Interviewer: An arginine on a strand of our target, large ribosomal subunit protein eL14, meets the backbone of a nanobody's CDR3 loop. Numbering runs sequentially along each chain, without an antibody scheme.

The target is: MTAIEVGRICVKATGREAGKRCVIVDLADKSFVLVTGPKSVTGVRRRRANINHVEPLQDKVEIKRGATDEEVAEALKKLEKQKK

The starting binder is: QVQLQESGGGLVQAGGSLRLSCTVSGRISSDDFMGWFRQAAGKGREFVAAMVWGGSVTYHTDSVKGRFTISKDSAKNTMYLQMNSLKPEDTAVYYCAHELFGYGAKAASDYDNWGQGTQVTVSS

Predicted structure:
Amino acid sequence: MTAIEVGRICVKATGREAGKRCVIVDLADKSFVLVTGPKSVTGVRRRRANINHVEPLQDKVEIKRGATDEEVAEALKKLEKQKK
Amino acid sequence: QVQLQESGGGLVQAGGSLRLSCTVSGRISSDDFMGWFRQAAGKGREFVAAMVWGGSVTYHTDSVKGRFTISKDSAKNTMYLQMNSLKPEDTAVYYCAHELFGYGAKAASDYDNWGQGTQVTVSS
């Protein structure tokens, strides 16, 4: 079971960034979330995304609401090490 | 590590259909990407289609949309590429690939494991 929440890993379902992973860093409103790849890691820029345009994955990272791109990149690196 | 084996390639007339299979030995996690790439003679490997293994979203390159469909059978640990309305420009060696963790579905450099390829030749 996957929920839309801070730290949730998603993939972009549509648009120029379709197929790229991103992380939810804030819950803007009932229809939009703030995501980042960050760009340096996945190519997804920090931006608002419609929840219908992302697909939540099983994995998540432990971050606080509003985490910086650097904090997200570090969290993803730690998770990747655990997966390998 | 996963091991991948493609099958189903061959010679087909333009307008025809083929179904490629990719059988996976080993464990695929729900968040992993599985993808199809192809390489025509003298060219680099290009993205064709991909999916998140445990997800519902699929990705196709524009030139194959409406003609090719990626799918899977989880019970058989097998991914498929249904190729309809084949054109001579679809002629290539087709590879299946697996990306642990899944940062990006469309870049060949992101994929960790590759099959050996199956030839698809479309004659006019």

How do they fit together?

Designer: Every structure and outcome here is a computed view of the interface, not a laboratory measurement. That arginine, Arg21, hydrogen-bonds with the backbone of binder Phe101, Gly102 and Tyr103, while the aromatic rings reach the target's helices. In CDR2, Ser56 and Val57 bond to target Glu55, and Tyr59 lies against target Ala13, Ala18 and Gly19. In CDR1, Asp31 meets target Leu57 through Asp59, and Phe33 rests on target Val11. Each swap is made in the best binder so far, the template.

Interviewer: Does Asp31 to Asn with Tyr103 to Asp raise, lower or preserve binding?

Designer: It is predicted to lower it sharply. In the template, Asp31 bonds to the target backbone at Gln58 and Asp59, while Tyr103 covers target Val41 and Thr42 and bonds to Glu80. The variant has no reliable placement, so its contacts are unknown. A carboxylate near that glutamate could be unfavorable, but either swap may contribute.

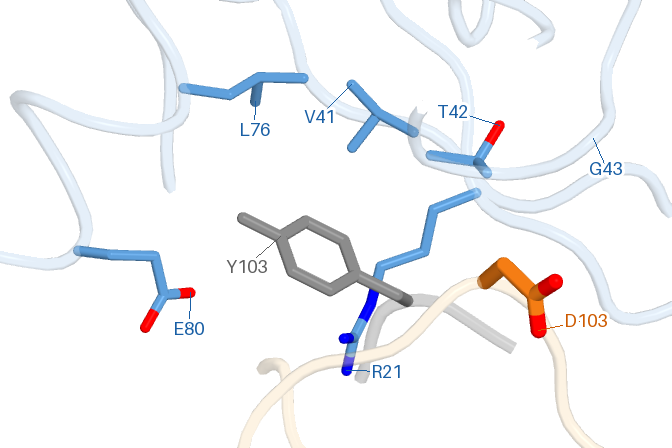
Tyr103 to Asp, with the old side chain gray, the new one orange, and target residues including Arg21, Val41, Thr42 and Glu80 blue. The close-ups each come from a single predicted structure, whose polar contacts are dashed; the discussion ignores those that don't recur across predictions.

Interviewer: Is the Tyr103 to Phe variant a weaker or stronger partner?

Designer: Weaker, the prediction suggests. Phenylalanine keeps the backbone bond to target Arg21 and still covers Val41 and Thr42. Without the hydroxyl, though, it neither bonds to nor rests against target Glu80. Since this swap comes alone, I infer that the ring's polar tip is useful.

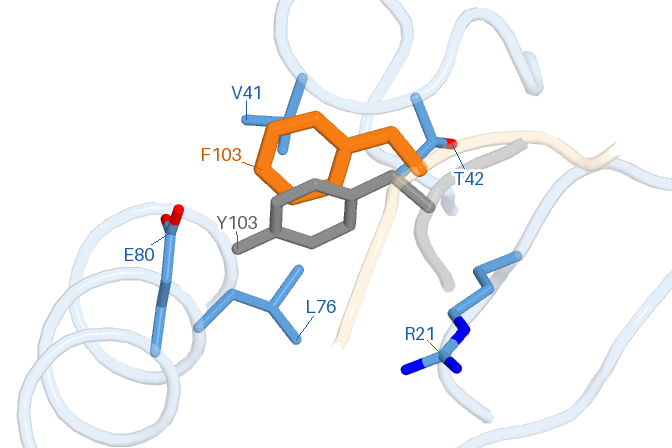
Tyr103 to Phe beside target Arg21, Val41, Thr42 and Glu80.

Interviewer: Tell me what Gly102 to Asp does to affinity.

Designer: It greatly lowers predicted affinity. The glycine's backbone bonds to target Arg21, whereas the aspartate version yields no trustworthy arrangement. An acid near an arginine sounds attractive, but glycine allows close approaches and backbone angles that aspartate may disturb.

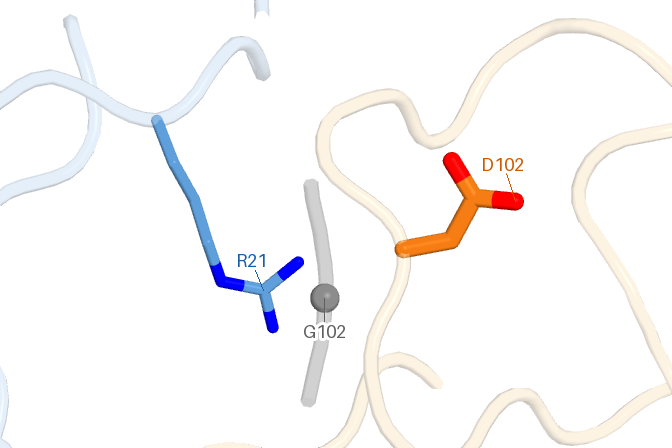
Gly102 to Asp next to target Arg21.

Interviewer: What happens to binding with Phe33 to Met and Phe101 to Leu?

Designer: It is expected to go far down. Met33 only grazes target Val11, where the ring sits snugly. Leu101 keeps target Glu80 and Lys83 but loses Leu79 and Arg21, and binder Val57 loses its bond to target Glu55. Hydrophobic character alone seems insufficient, though the swaps cannot be separated.

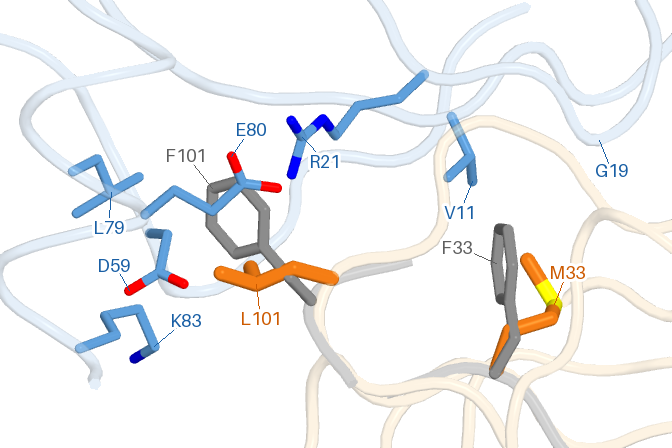
Phe33 to Met and Phe101 to Leu among target Val11, Arg21, Leu79, Glu80 and Lys83.

Interviewer: Hypothetically, would Leu100 to Arg with Gly104 to Ser make binding worse or better?

Designer: Better, as modelled, and this design becomes the template. Both CDR3 positions stay marginal, with 100 brushing target Lys83 and 104 brushing target Gly19 and Lys20. The gains lie elsewhere: binder Phe33 meets target Arg21, binder Val52 meets target Leu57, and binder Ser56 adds a bond to target Glu55. Perhaps one or both swaps adjust how the loop seats the nanobody.

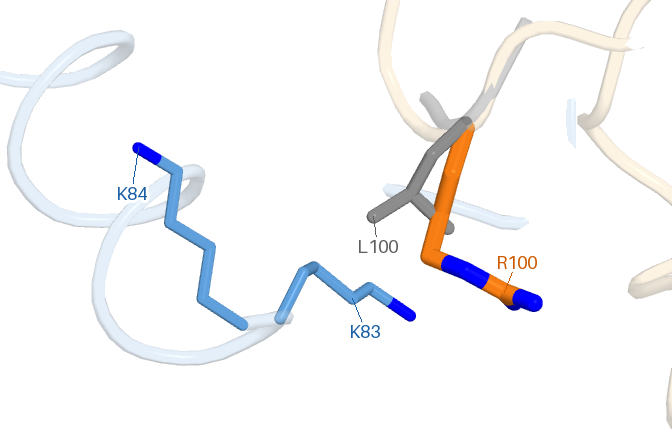
Leu100 to Arg near target Lys83 and Lys84.

Interviewer: Would you expect Asp31 to Tyr with Ser104 to Met to destabilize the complex?

Designer: Yes, I expect it to be severely destabilized. Asp31 fits against target Leu57 and Gln58 and bonds to the backbone there, while Ser104 hardly engages. With both enlarged, no dependable complex emerges. Crowding is plausible, but there are no new contacts to confirm it.

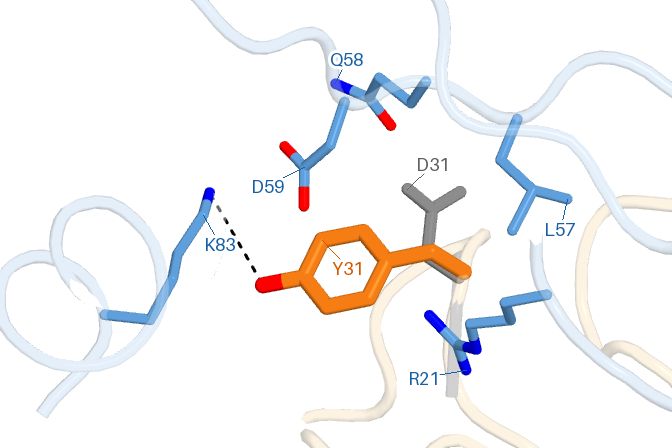
Asp31 to Tyr beside target Arg21, Leu57, Gln58 and Asp59.

Interviewer: Does Val52 to Phe raise, lower or preserve binding?

Designer: It lowers predicted binding a great deal. The ring touches target Leu57 just as valine does, but its CDR2 neighbors Ser56 and Val57 lose their hydrogen bonds to target Glu55. A new salt bridge from binder Glu99 to target Arg21 does not compensate. The extra bulk probably pushes CDR2 off the target strand.

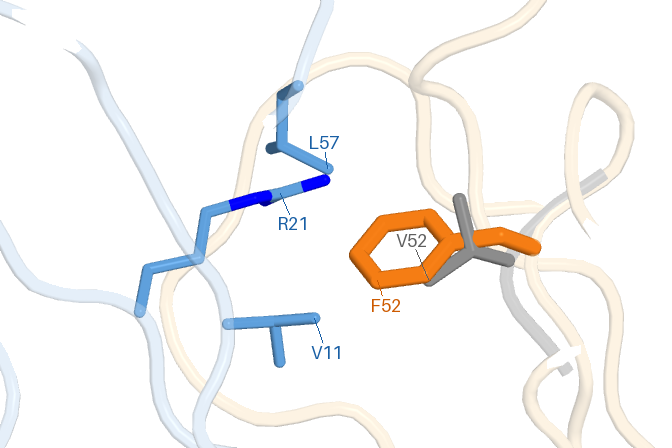
Val52 to Phe with target Val11, Arg21 and Leu57.

Interviewer: Do Phe33 to Trp and Phe101 to Lys make a weaker or stronger partner?

Designer: Much weaker, by prediction. Trp33 keeps target Val11 and trades Arg21 for Gly19. Lys101 keeps only target Glu80, giving up Leu79 and Lys83, and binder Ser56 loses a bond to target Glu55. A flexible, charged chain may replace a broad ring poorly on that helix, although the tryptophan could also cost something.

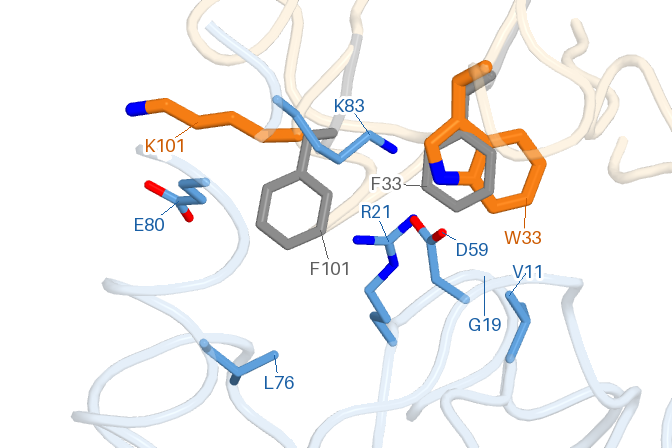
Phe33 to Trp and Phe101 to Lys among target Val11, Gly19, Arg21, Glu80 and Lys83.

Interviewer: Tell me what Ala105 to Ile does to affinity.

Designer: It raises computed affinity, and the swap joins the template. Both residues rest on target Gly19 and pair with its backbone. Binder Tyr103 gains packing against target Arg21, while binder Asp31, Phe33 and Ser56 each give up a contact. That exchange does not clearly explain the gain. A branched side chain may cover the glycine better or steady CDR3.

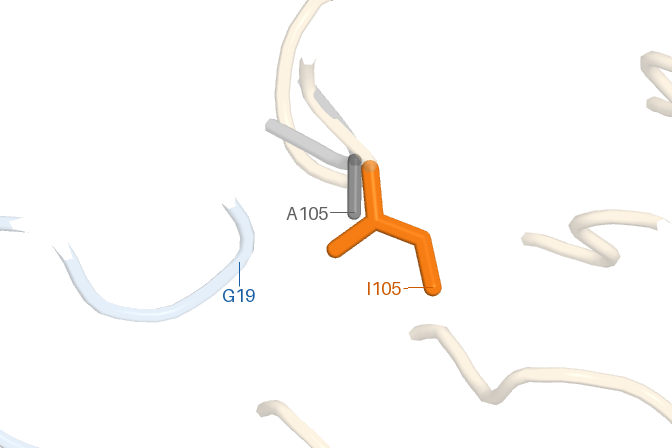
Ala105 to Ile against target Gly19.

Interviewer: What happens to binding in the Asp110 to Glu variant?

Designer: It is predicted to stay about where it is, so the template keeps Asp110. Neither acid makes lasting contact with the target from this part of CDR3, and the charge is unchanged. Binder Tyr59 loses its packing with target Val11, at no evident cost.

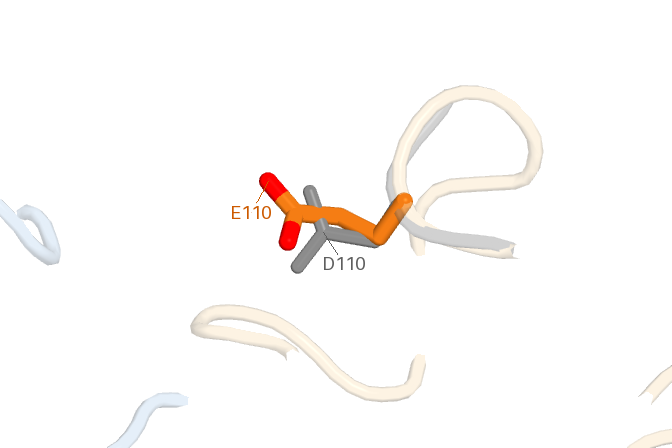
Asp110 to Glu, with no target residue close enough to draw.

Interviewer: Would Phe101 to Val with Tyr103 to Gly make binding worse or better?

Designer: Worse, in the prediction. Val101 reaches target Glu80 and Lys83 but not Arg21 or Leu79. Gly103 keeps the backbone pairing with target Arg21, yet has nothing to offer Val41, Thr42 or Glu80. Backbone pairing apparently survives without the rings but cannot replace their surface.

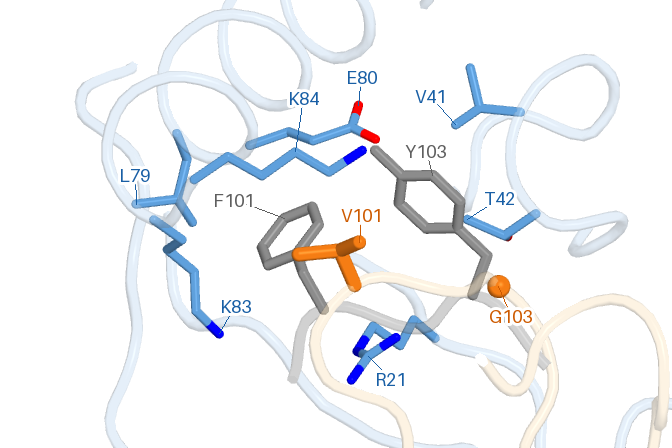
Phe101 to Val and Tyr103 to Gly with target Arg21, Val41, Thr42, Leu79 and Glu80.

Interviewer: Would you expect Tyr59 to Arg with Phe101 to His to destabilize the complex?

Designer: Yes, the modelled complex is less stable. Tyr59 spreads across target Val11, Ala13, Ala18 and Gly19 and bonds to the backbone of Lys12, whereas arginine keeps only Ala18. His101 loses target Arg21 and Leu79, and binder Tyr103 loses its bond to target Glu80. Both replacements are more polar, and either may fit its patch less well.

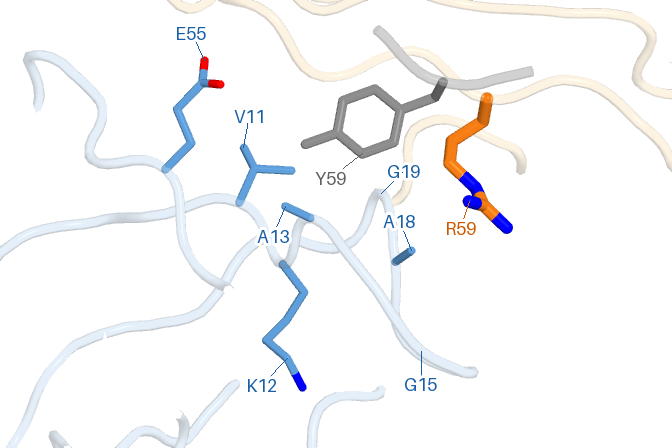
Tyr59 to Arg near target Val11, Lys12, Ala13, Ala18 and Gly19.

Interviewer: Does Gly102 to Ser with Tyr103 to Ile raise, lower or preserve binding?

Designer: It lowers it, as computed. Both backbones still bond to target Arg21, and Ile103 still covers target Val41 and Thr42. Missing are the tyrosine's packing against target Arg21 and its bond to Glu80. That again points to the hydroxyl, though the serine may share responsibility.

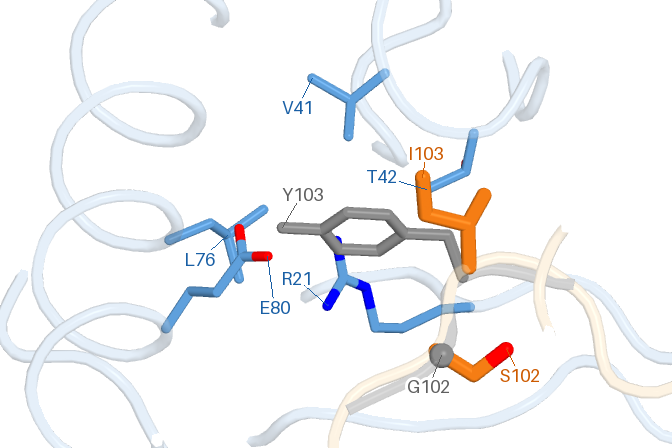
Gly102 to Ser and Tyr103 to Ile beside target Arg21, Val41, Thr42 and Glu80.

Interviewer: Is the design with Ser30 to Tyr and Tyr59 to Asp a weaker or stronger partner?

Designer: Far weaker, it appears from the prediction. In CDR1, Tyr30 settles against target Gln58, which serine only skims. Asp59, however, keeps none of the tyrosine's contacts, and binder Val57 loses its bond to target Glu55, although binder Ser56 gains one. A short acid probably suits that largely nonpolar patch badly, but its effect is not isolated.

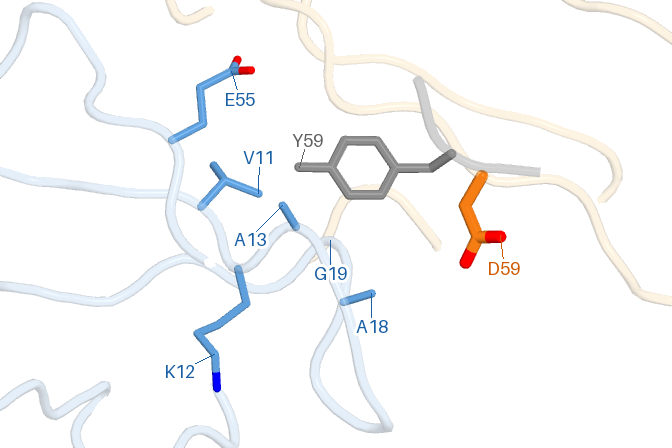
Tyr59 to Asp near target Val11, Lys12, Ala13, Ala18 and Glu55.

Interviewer: Tell me what Phe33 to Asn with Glu99 to Thr does to affinity.

Designer: It raises predicted affinity, and both swaps enter the template. Locally, contacts shrink. Asn33 gives up target Val11 and merely brushes Arg21, while Thr99 in CDR3 forfeits a salt bridge to target Lys84. Meanwhile, binder Asp31 regains its backbone bond to target Arg21, and binder Tyr103 trades packing on target Arg21 for Leu76. Smaller side chains may let the neighbors settle, but neither swap can take the credit alone.

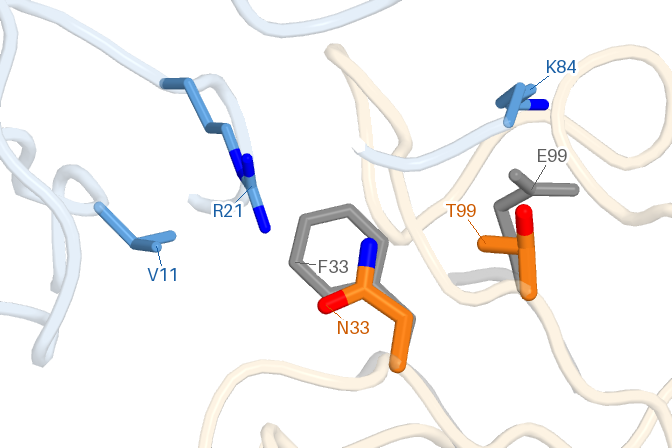
Phe33 to Asn and Glu99 to Thr with target Val11, Arg21 and Lys84.

Interviewer: What happens to binding with Phe101 to Arg and Lys106 to Val?

Designer: It is expected to drop steeply. Phe101 now lies against target Leu79, Glu80, Lys83 and Lys84, while arginine scarcely reaches Glu80. CDR3 position 106 stays peripheral near target Ala18, and binder Tyr59 switches its hydrogen bond from target Lys12 to Glu55. I suspect mainly the lost ring, perhaps compounded by positive charge near the target's lysines.

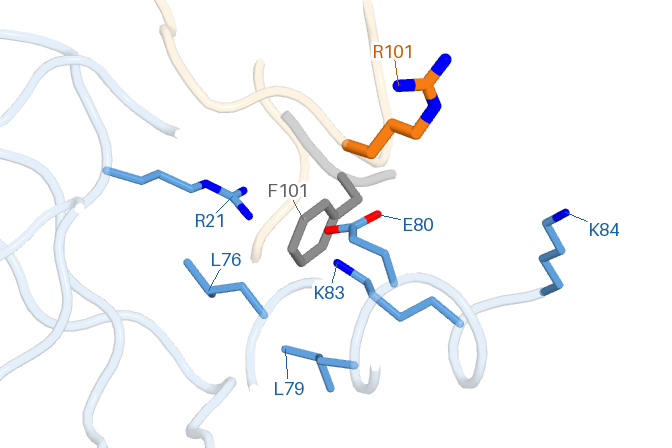
Phe101 to Arg beside target Leu79, Glu80, Lys83 and Lys84.

Interviewer: Hypothetically, would Asp31 to Lys with Arg100 to Gln make binding worse or better?

Designer: Much worse, as modelled. Asp31 sits near target Asp59, so reversing its charge might seem helpful. But lysine loses the bonds to the target backbone at Gln58 and Asp59, leaves Leu57, and meets another like charge in target Lys83. Gln100 only skims that lysine, as arginine does. The aspartate's bonds probably outweigh its repulsion, though the glutamine could matter too.

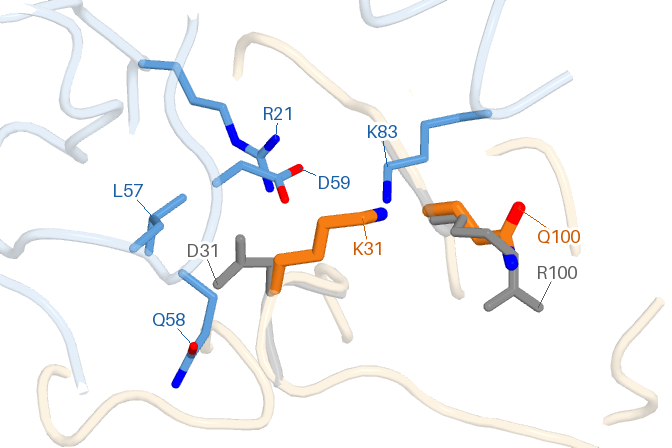
Asp31 to Lys and Arg100 to Gln with target Leu57, Gln58, Asp59 and Lys83.

Interviewer: Would you expect Asn33 to Pro with Phe101 to Gly to destabilize the complex?

Designer: Yes, lower stability is predicted. Position 33 just grazes target Arg21 either way. Gly101 abandons the target helix, binder Tyr103 stops packing against target Leu76 and Glu80, and binder Asp31 loses its bond to target Arg21. The phenylalanine may help seat the nearby tyrosine, while proline could separately strain CDR1.

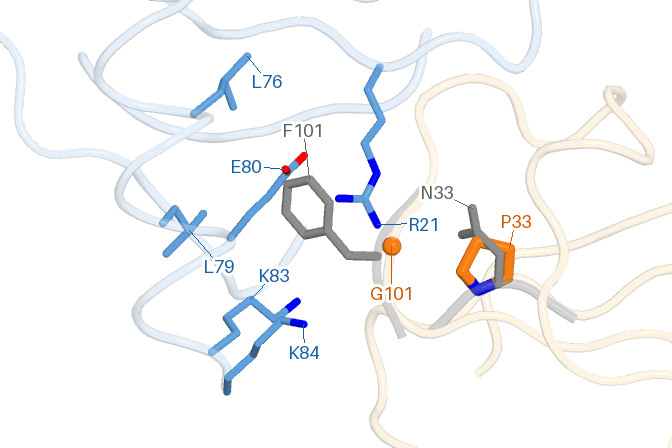
Asn33 to Pro and Phe101 to Gly among target Arg21, Leu76, Leu79, Glu80 and Lys83.

Interviewer: Does Ser104 to Arg with Asp112 to Tyr raise, lower or preserve binding?

Designer: It roughly preserves predicted binding, so the template stands. Arg104 brushes target Gly19 and Lys20 as serine does, adding only a faint touch on Thr42. Tyr112 in CDR3 drops the aspartate's salt bridge to target Lys84, and binder Tyr103 loses packing on target Glu80. That bridge seems dispensable, unless the swaps offset each other.

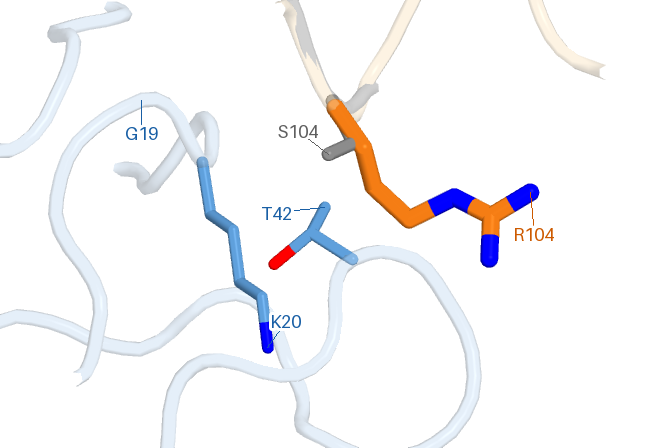
Ser104 to Arg near target Gly19, Lys20 and Thr42.

Interviewer: Which design comes out best overall?

Designer: The one carrying Leu100 to Arg, Gly104 to Ser, Ala105 to Ile, Phe33 to Asn and Glu99 to Thr. It is predicted to bind far better than the starting nanobody, with a confidently modelled interface.

Its sequence is: QVQLQESGGGLVQAGGSLRLSCTVSGRISSDDNMGWFRQAAGKGREFVAAMVWGGSVTYHTDSVKGRFTISKDSAKNTMYLQMNSLKPEDTAVYYCAHTRFGYSIKAASDYDNWGQGTQVTVSS

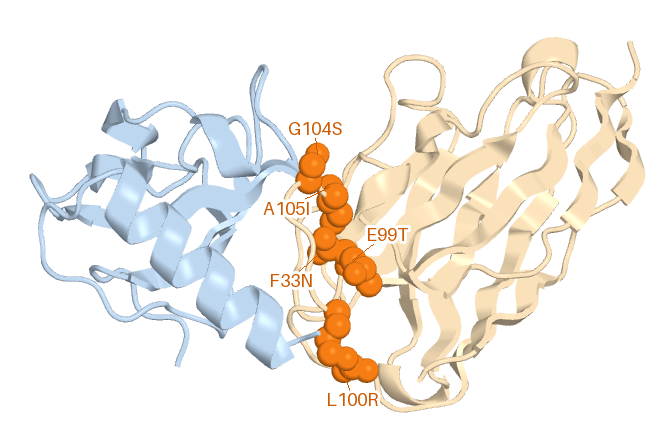
The whole final complex, with the target pale blue, the binder pale orange, and side chains that differ from the start as orange spheres.

Interviewer: So what does this target want from a binder?

Designer: The predictions favor a CDR3 backbone that pairs with target Arg21 and Gly19, with glycine at binder position 102 and isoleucine over alanine at 105. They favor tyrosine at 103, its ring on target Val41 and Thr42 and its hydroxyl reaching Glu80. They also favor a compact valine at binder position 52, which seems to let CDR2 bond to target Glu55.

On the evidence of paired swaps only, they favor binder Phe101 against the helix around target Leu79, binder Tyr59 over target Ala13 and Ala18, and binder Asp31 on the backbone of target Gln58 and Asp59. Smaller polar residues do well together at binder positions 33 and 99, as do Arg100 and Ser104, while 110 and 112 look more forgiving.

They argue against bulk at 52, an acid at 102, giving up the rings at 59, 101 or 103, and trading a well-placed hydrogen bond for a charge that merely looks complementary.